# Shaping a nanobody against methyltransferase H

A phenylalanine on a strand, between a helix and a glutamate-rich loop, marks this site on bacterial ribosomal RNA large subunit methyltransferase H.

Target: MRIKIIVVGKTKERYLFQGEQEFLERLKPFAQVEIVVLKDEAITKSIPGEKVMKKEGERILRALRKDDFVIALDREGEMLSSEGIAAFLEKRKNTGESNLVFIIGGALGLSPEVLEKANFQLSLSSLTFTHQMTRLILLEQIYRVFSILAGTEYHK

Starting nanobody: QVQLVESGGGLVQAGDSLRLSCAASGRANNAARMGWFRQAPGKERERVASIGLIDGKIDYADSVKGRFTISRDNAKRTLYLQMNTLKPEDTAVYYCAARRTRRLTYWGQGTQVTVSS

This is the structural model for those sequences.
Amino acid sequence: MRIKIIVVGKTKERYLFQGEQEFLERLKPFAQVEIVVLKDEAITKSIPGEKVMKKEGERILRALRKDDFVIALDREGEMLSSEGIAAFLEKRKNTGESNLVFIIGGALGLSPEVLEKANFQLSLSSLTFTHQMTRLILLEQIYRVFSILAGTEYHK
Amino acid sequence: QVQLVESGGGLVQAGDSLRLSCAASGRANNAARMGWFRQAPGKERERVASIGLIDGKIDYADSVKGRFTISRDNAKRTLYLQMNTLKPEDTAVYYCAARRTRRLTYWGQGTQVTVSS
Repeated sequence: MRIKIIVVGKTKERYLFQGEQEFLERLKPFAQVEIVVLKDEAITKSIPGEKVMKKEGERILRALRKDDFVIALDREGEMLSSEGIAAFLEKRKNTGESNLVFIIGGALGLSPEVLEKANFQLSLSSLTFTHQMTRLILLEQIYRVFSILAGTEYHK
Repeated sequence: QVQLVESGGGLVQAGDSLRLSCAASGRANNAARMGWFRQAPGKERERVASIGLIDGKIDYADSVKGRFTISRDNAKRTLYLQMNTLKPEDTAVYYCAARRTRRLTYWGQGTQVTVSS
């Protein structure tokens, strides 16, 4: 199974980057997981935030393939349980539909065009997280899902 | 454009069965959940059944458990409601709904189901 995580801008905090690398290492036995880092746009007072999101969104859309199943992370998205996501991944593995893409926007979030393109909009929590903290949380959740599928003790 | 088109309603006798269909097109094809709602005269619209298109989780109203079955044909992009052992209190307009996000739901125009005693 191939999982691509498209993010906008590099992870700036060393603590967060180390956490990302830890879960990427733990994921190696289960899936091909790749983080694709796209260029962010500078946020200035003179540029409308919608223009920043649009430019970042165009980069995201160019990185998508026709056969990708696209999950966009968004505050207004639906929440799922870890077991629900595990059932979904298992079904895709069993049907040979192995290309899954998660999208995490930059600091201002995702453009409407990216959200429209997504097959599903996911919310990880009713709480608000920074986009960089969201990366770490998503990686931990993906690892948790594979632990459920493998029957290990990580998910209690 | 979002399109949800219900069919299969009608007039039946108590104890009969009906199968409702809802064909989805446009943006409704990328819904997170789909479901059936109904509204009887003078009553509030109520959820009858729903299905998560990602997690497969199915929920039924207590009043229809064991009698109604929701299902989806992903290839045809069609939602079904099999309604067995119909009762006069099932009389309502039945609506297909597709929820894309927590704040964005698309609705069909509804189909009338009338169950005579």

Numbering runs sequentially along each chain. All structures and changes in binding here come from computation, not experiment.

That phenylalanine, the target's F120, meets binder A32 and I54, while binder arginines form salt bridges with target E76, E78 and E116. Every swap is in the binder, and each step starts from the best design so far.

## CDR3 and the acidic loop

What does R102L do in CDR3?

Prediction: it scores far below the start. R102 hydrogen-bonds to the backbone of target R75 and pairs backbone to backbone with E76. Leucine has no reliable placement, perhaps because its side chain cannot hydrogen-bond.

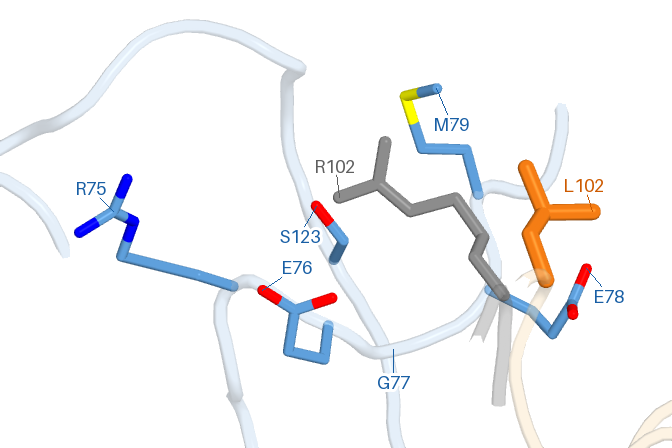
R102L overlaid on the earlier pose near target R75 and E76, with the old side chain gray, the new orange and the target blue. These views use one predicted model apiece and draw its polar contacts as dashes; only those that persist from model to model count as bonds in the text.

How does R102Q compare?

Prediction: a large loss. Glutamine can donate hydrogen bonds but lacks arginine's charge, and in this background the binding geometry becomes uncertain.

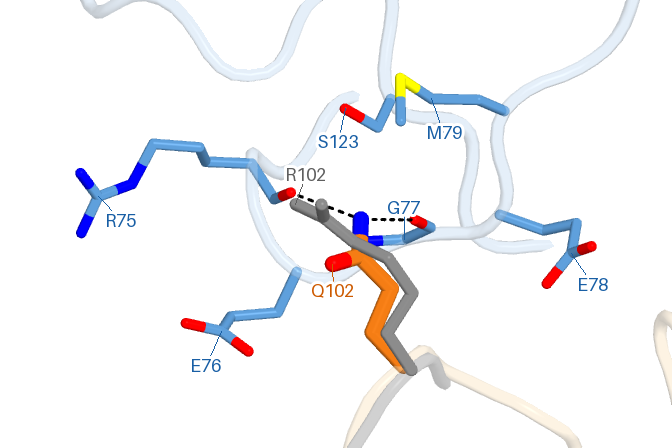
R102Q beside target R75, E76 and G77.

What about L53R+T101N+R102Q?

Prediction: the trio ranks far worse, with no dependable pose. L53 in CDR2 has no stable contact to lose, and T101 only grazes target E76, E78 and Q121. R102Q already costs heavily alone, so we learn little about its companions.

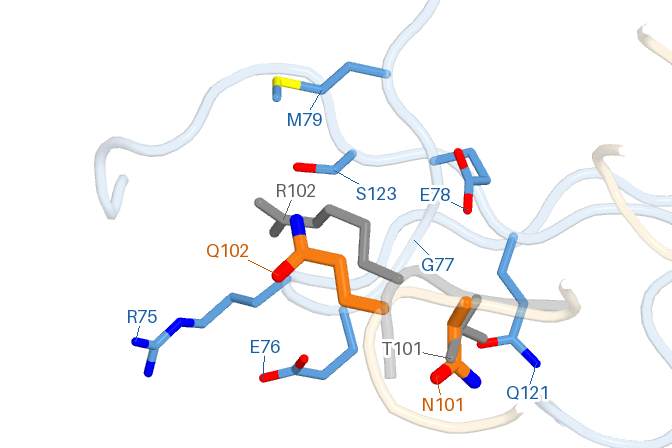
R102Q and T101N overlaid on the earlier pose near target R75, E76 and Q121.

Does T101S matter?

Prediction: the modelled interface deteriorates, and its arrangement is uncertain. Serine keeps the hydroxyl and drops a methyl; threonine's faint contacts do not explain the loss. We still hold the starting design.

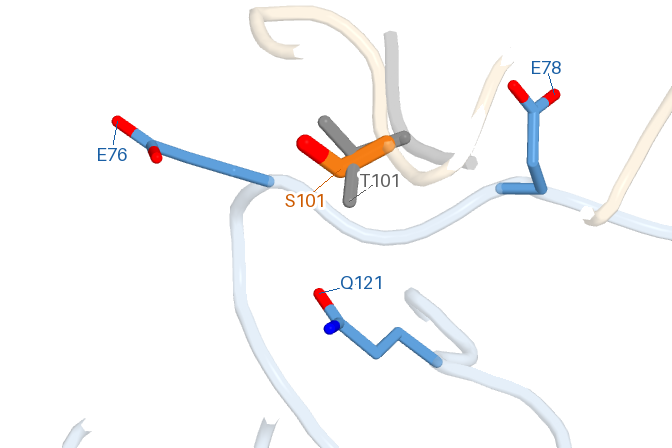
T101S with target E76, E78 and Q121.

## The stretch from E116 to Q121

What follows from N30K+L53R, in CDR1 and CDR2?

Prediction: a gain, making this the best design so far. N30 rests against target N119, whereas K30 hydrogen-bonds to the E116 backbone. R53 reaches the N119 backbone, where leucine had no lasting contact. Long, positive donors plausibly suit these carbonyls, though neither swap can take sole credit. Binder R100 loses its bond to the A118 backbone.

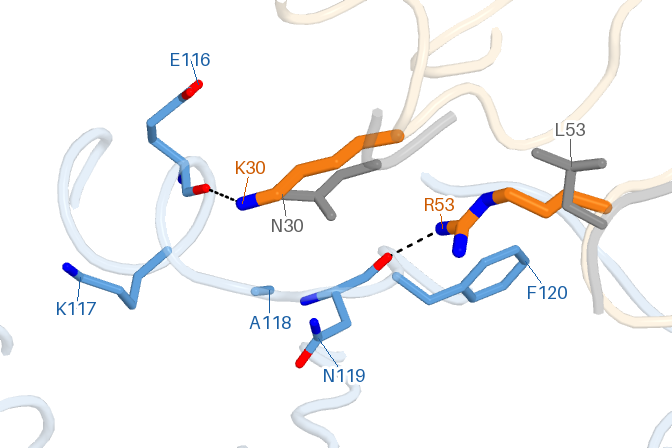
N30K and L53R beside target E116 through F120.

And if we add T101N?

Prediction: the modelled interaction gets stronger, so N101 stays. Threonine merely brushes target Q121, but asparagine hydrogen-bonds to it, probably because its amide reaches farther. Binder R100 also regains the A118 backbone.

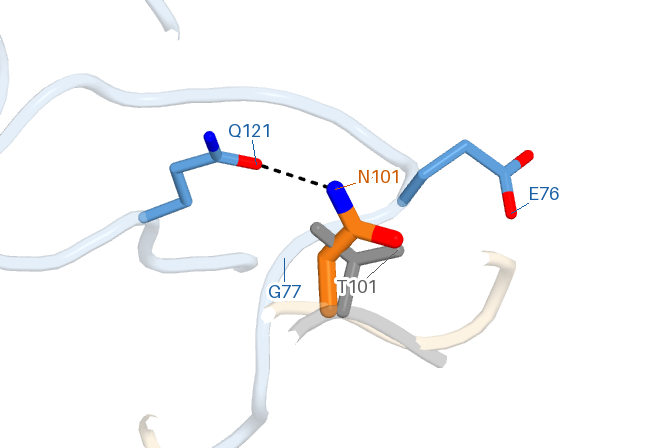
T101N with target E76, G77 and Q121.

## The basic residues of CDR3

How does R100V+R103Y fare?

Prediction: far below the best design so far, without a credible pose. R100 hydrogen-bonds to the backbone of target L115, E116 and A118, which valine's side chain cannot do. Tyrosine removes a positive charge lying against E76. Either could be responsible.

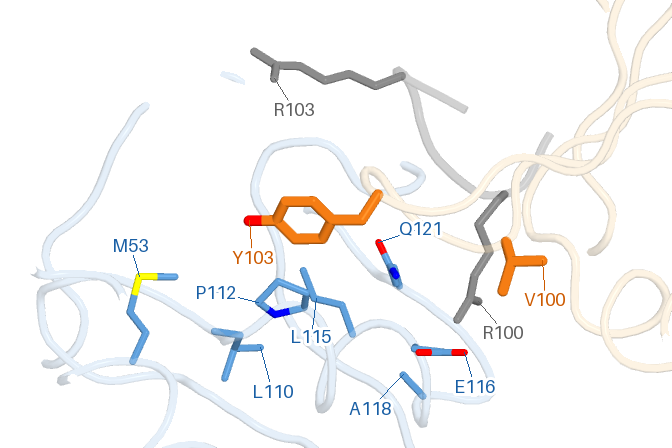
R100V and R103Y with target residues including L115, E116 and A118.

What happens with R100K+R102A?

Prediction: the modelled interface deteriorates sharply, and no pose can be trusted. Lysine keeps the charge at 100 but lacks arginine's broad fan of donors. Alanine removes the long side chain at 102, which by now bonds to the backbones of target R75 and G77 and leans on E76. We cannot separate these effects.

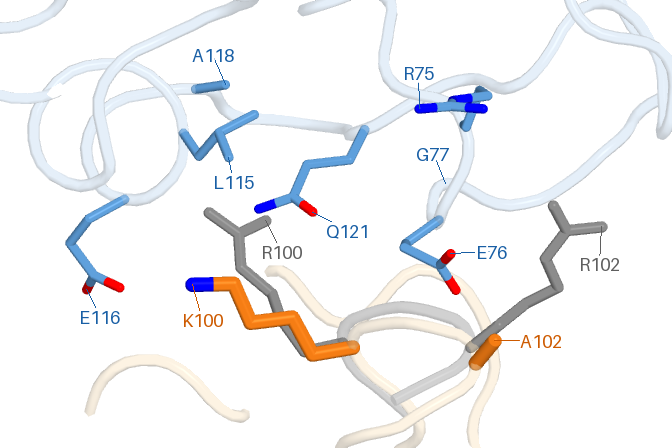
R100K and R102A overlaid on the earlier pose near target R75–G77, L115, E116 and A118.

Where does K57V+R102Q+R103K land?

Prediction: it ranks better, and all three swaps carry forward. Q102 keeps arginine's contacts with target R75, E76 and G77, and K103 lies against E76 as R103 did. Position 57 in CDR2 has no consistent contact either way, while binder R33 stops packing against E78. These contacts do not explain the gain. Notice that R102Q, costly earlier, is accommodated here: background appears to matter.

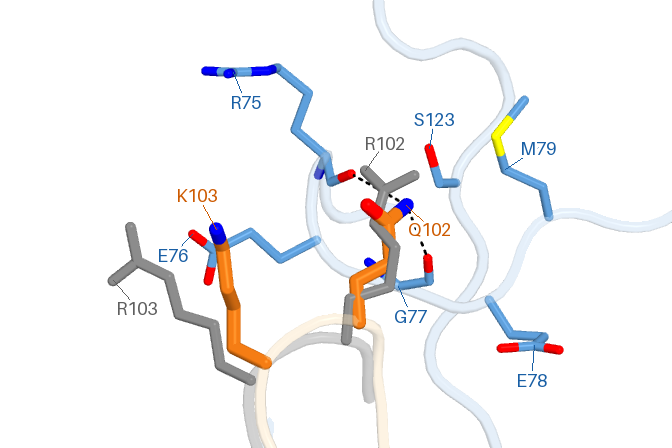
R102Q and R103K beside target R75 through M79.

## Around F120 and Q121

What do we expect from R53Y+I54W+N101E?

Prediction: a steep loss, with the placement unresolved. Tyrosine replaces the arginine bonded to target N119's backbone. Tryptophan may be too bulky where I54 nestles against L80, F88 and F120. Glutamate replaces Q121's partner and brings negative charge near the acidic loop. Any of these could contribute.

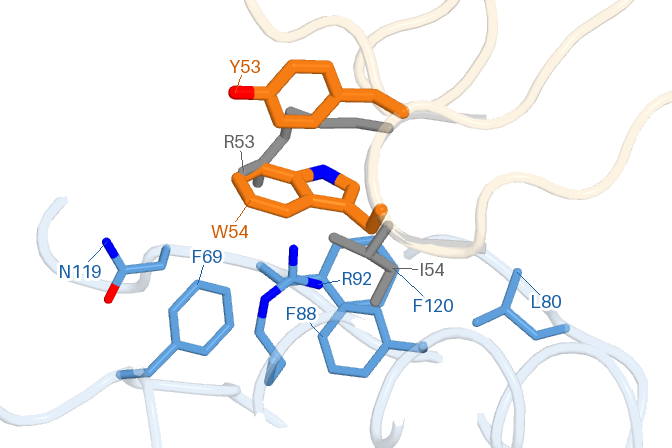
I54W and R53Y with target L80, F88, N119 and F120.

What does R100N do alone?

Prediction: the modelled interaction gets much weaker, leaving no reliable pose. R100 bonds to the target backbone at L115, E116 and A118 and now also rests on Q121. Neutral asparagine is probably too short to span that arrangement.

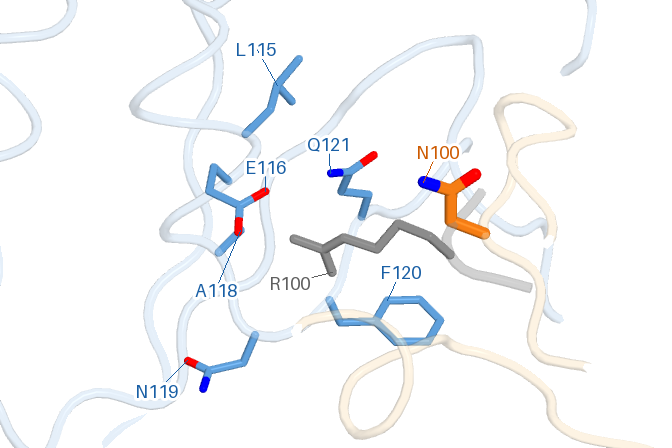
R100N overlaid on the earlier pose near target L115, E116, A118 and Q121.

## E78 and its neighbours

How does R99Y play out in CDR3?

Prediction: it ranks far worse, and the docking is uncertain. R99 forms a salt bridge with target E78. Neutral tyrosine cannot, which suggests that the charge pairing matters.

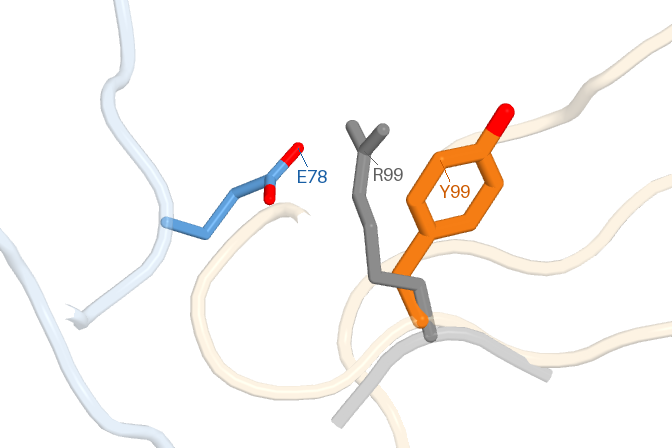
R99Y overlaid on the earlier pose beside target E78.

What about R33K+D55N+R99N?

Prediction: another large loss, without a settled pose. R33 in CDR1 only skims target E78, and D55 in CDR2 sits against L80 and G84. Losing R99's salt bridge would fit the previous step, but the swaps are not tested separately.

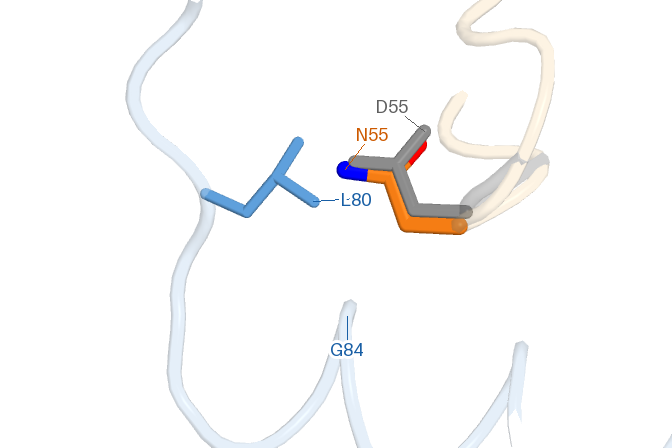
D55N overlaid on the earlier pose near target L80 and G84.

And A32L+R100K+K103T?

Prediction: this scores far below the best design so far, with no convincing placement. Leucine may crowd the spot where CDR1's small A32 meets target E78 and F120. Lysine again replaces R100's branched donor group, and threonine shortens the side chain touching E76. The blame cannot be assigned.

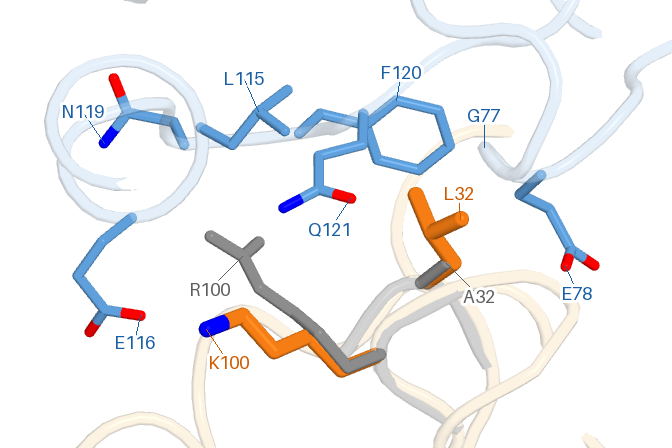
R100K and A32L overlaid on the earlier pose near target E78, L115, E116 and F120.

## CDR1 and the helix end

What does K30N, restoring the original residue, do?

Prediction: the modelled interface deteriorates greatly, and the pose becomes doubtful. K30 now hydrogen-bonds to the backbones of target E116 and K117. Asparagine probably lacks the reach and charge to engage that helix end as well.

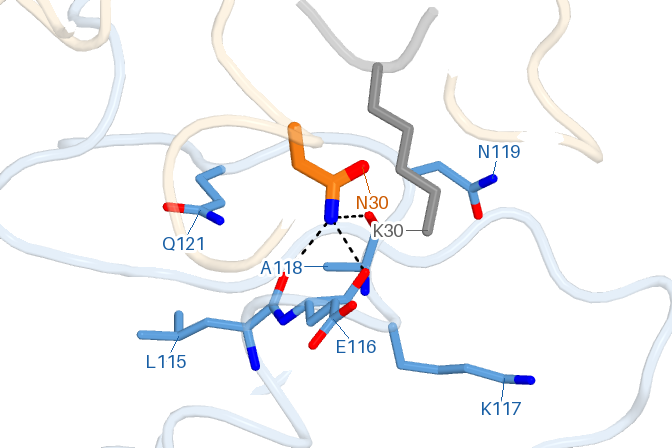
K30N with target E116, K117 and N119.

## What the target wants

The best design overall comes from the ninth step and carries N30K+L53R+K57V+T101N+R102Q+R103K. It ranks far better than the start, although its predicted interface is only moderately certain.

Final nanobody: QVQLVESGGGLVQAGDSLRLSCAASGRANKAARMGWFRQAPGKERERVASIGRIDGVIDYADSVKGRFTISRDNAKRTLYLQMNTLKPEDTAVYYCAARRNQKLTYWGQGTQVTVSS

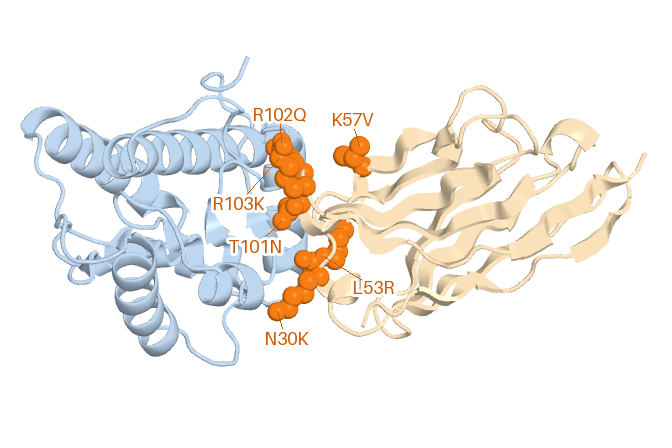
The final complex, target pale blue and binder pale orange, with changed side chains as orange spheres.

The predictions favor long, positive donors facing the target backbone from L115 to N119: binder R100 and K30, each supported by a single swap, and less certainly R53. They favor R99 opposite target E78 and N101's amide opposite Q121. Position 102 appears to need a long polar side chain along the R75–G77 backbone, with glutamine serving only in the later background.

The model also retains binder R27 paired with E116, K103 against E76, D55 against L80 and G84, and compact hydrophobic A32 and I54 on F120, though none is tested alone. The predictions argue against shortening 30 or 100, neutralizing 99, and using serine at 101 or leucine at 102. Extra bulk near F120 is suspect, but only on evidence from combined swaps.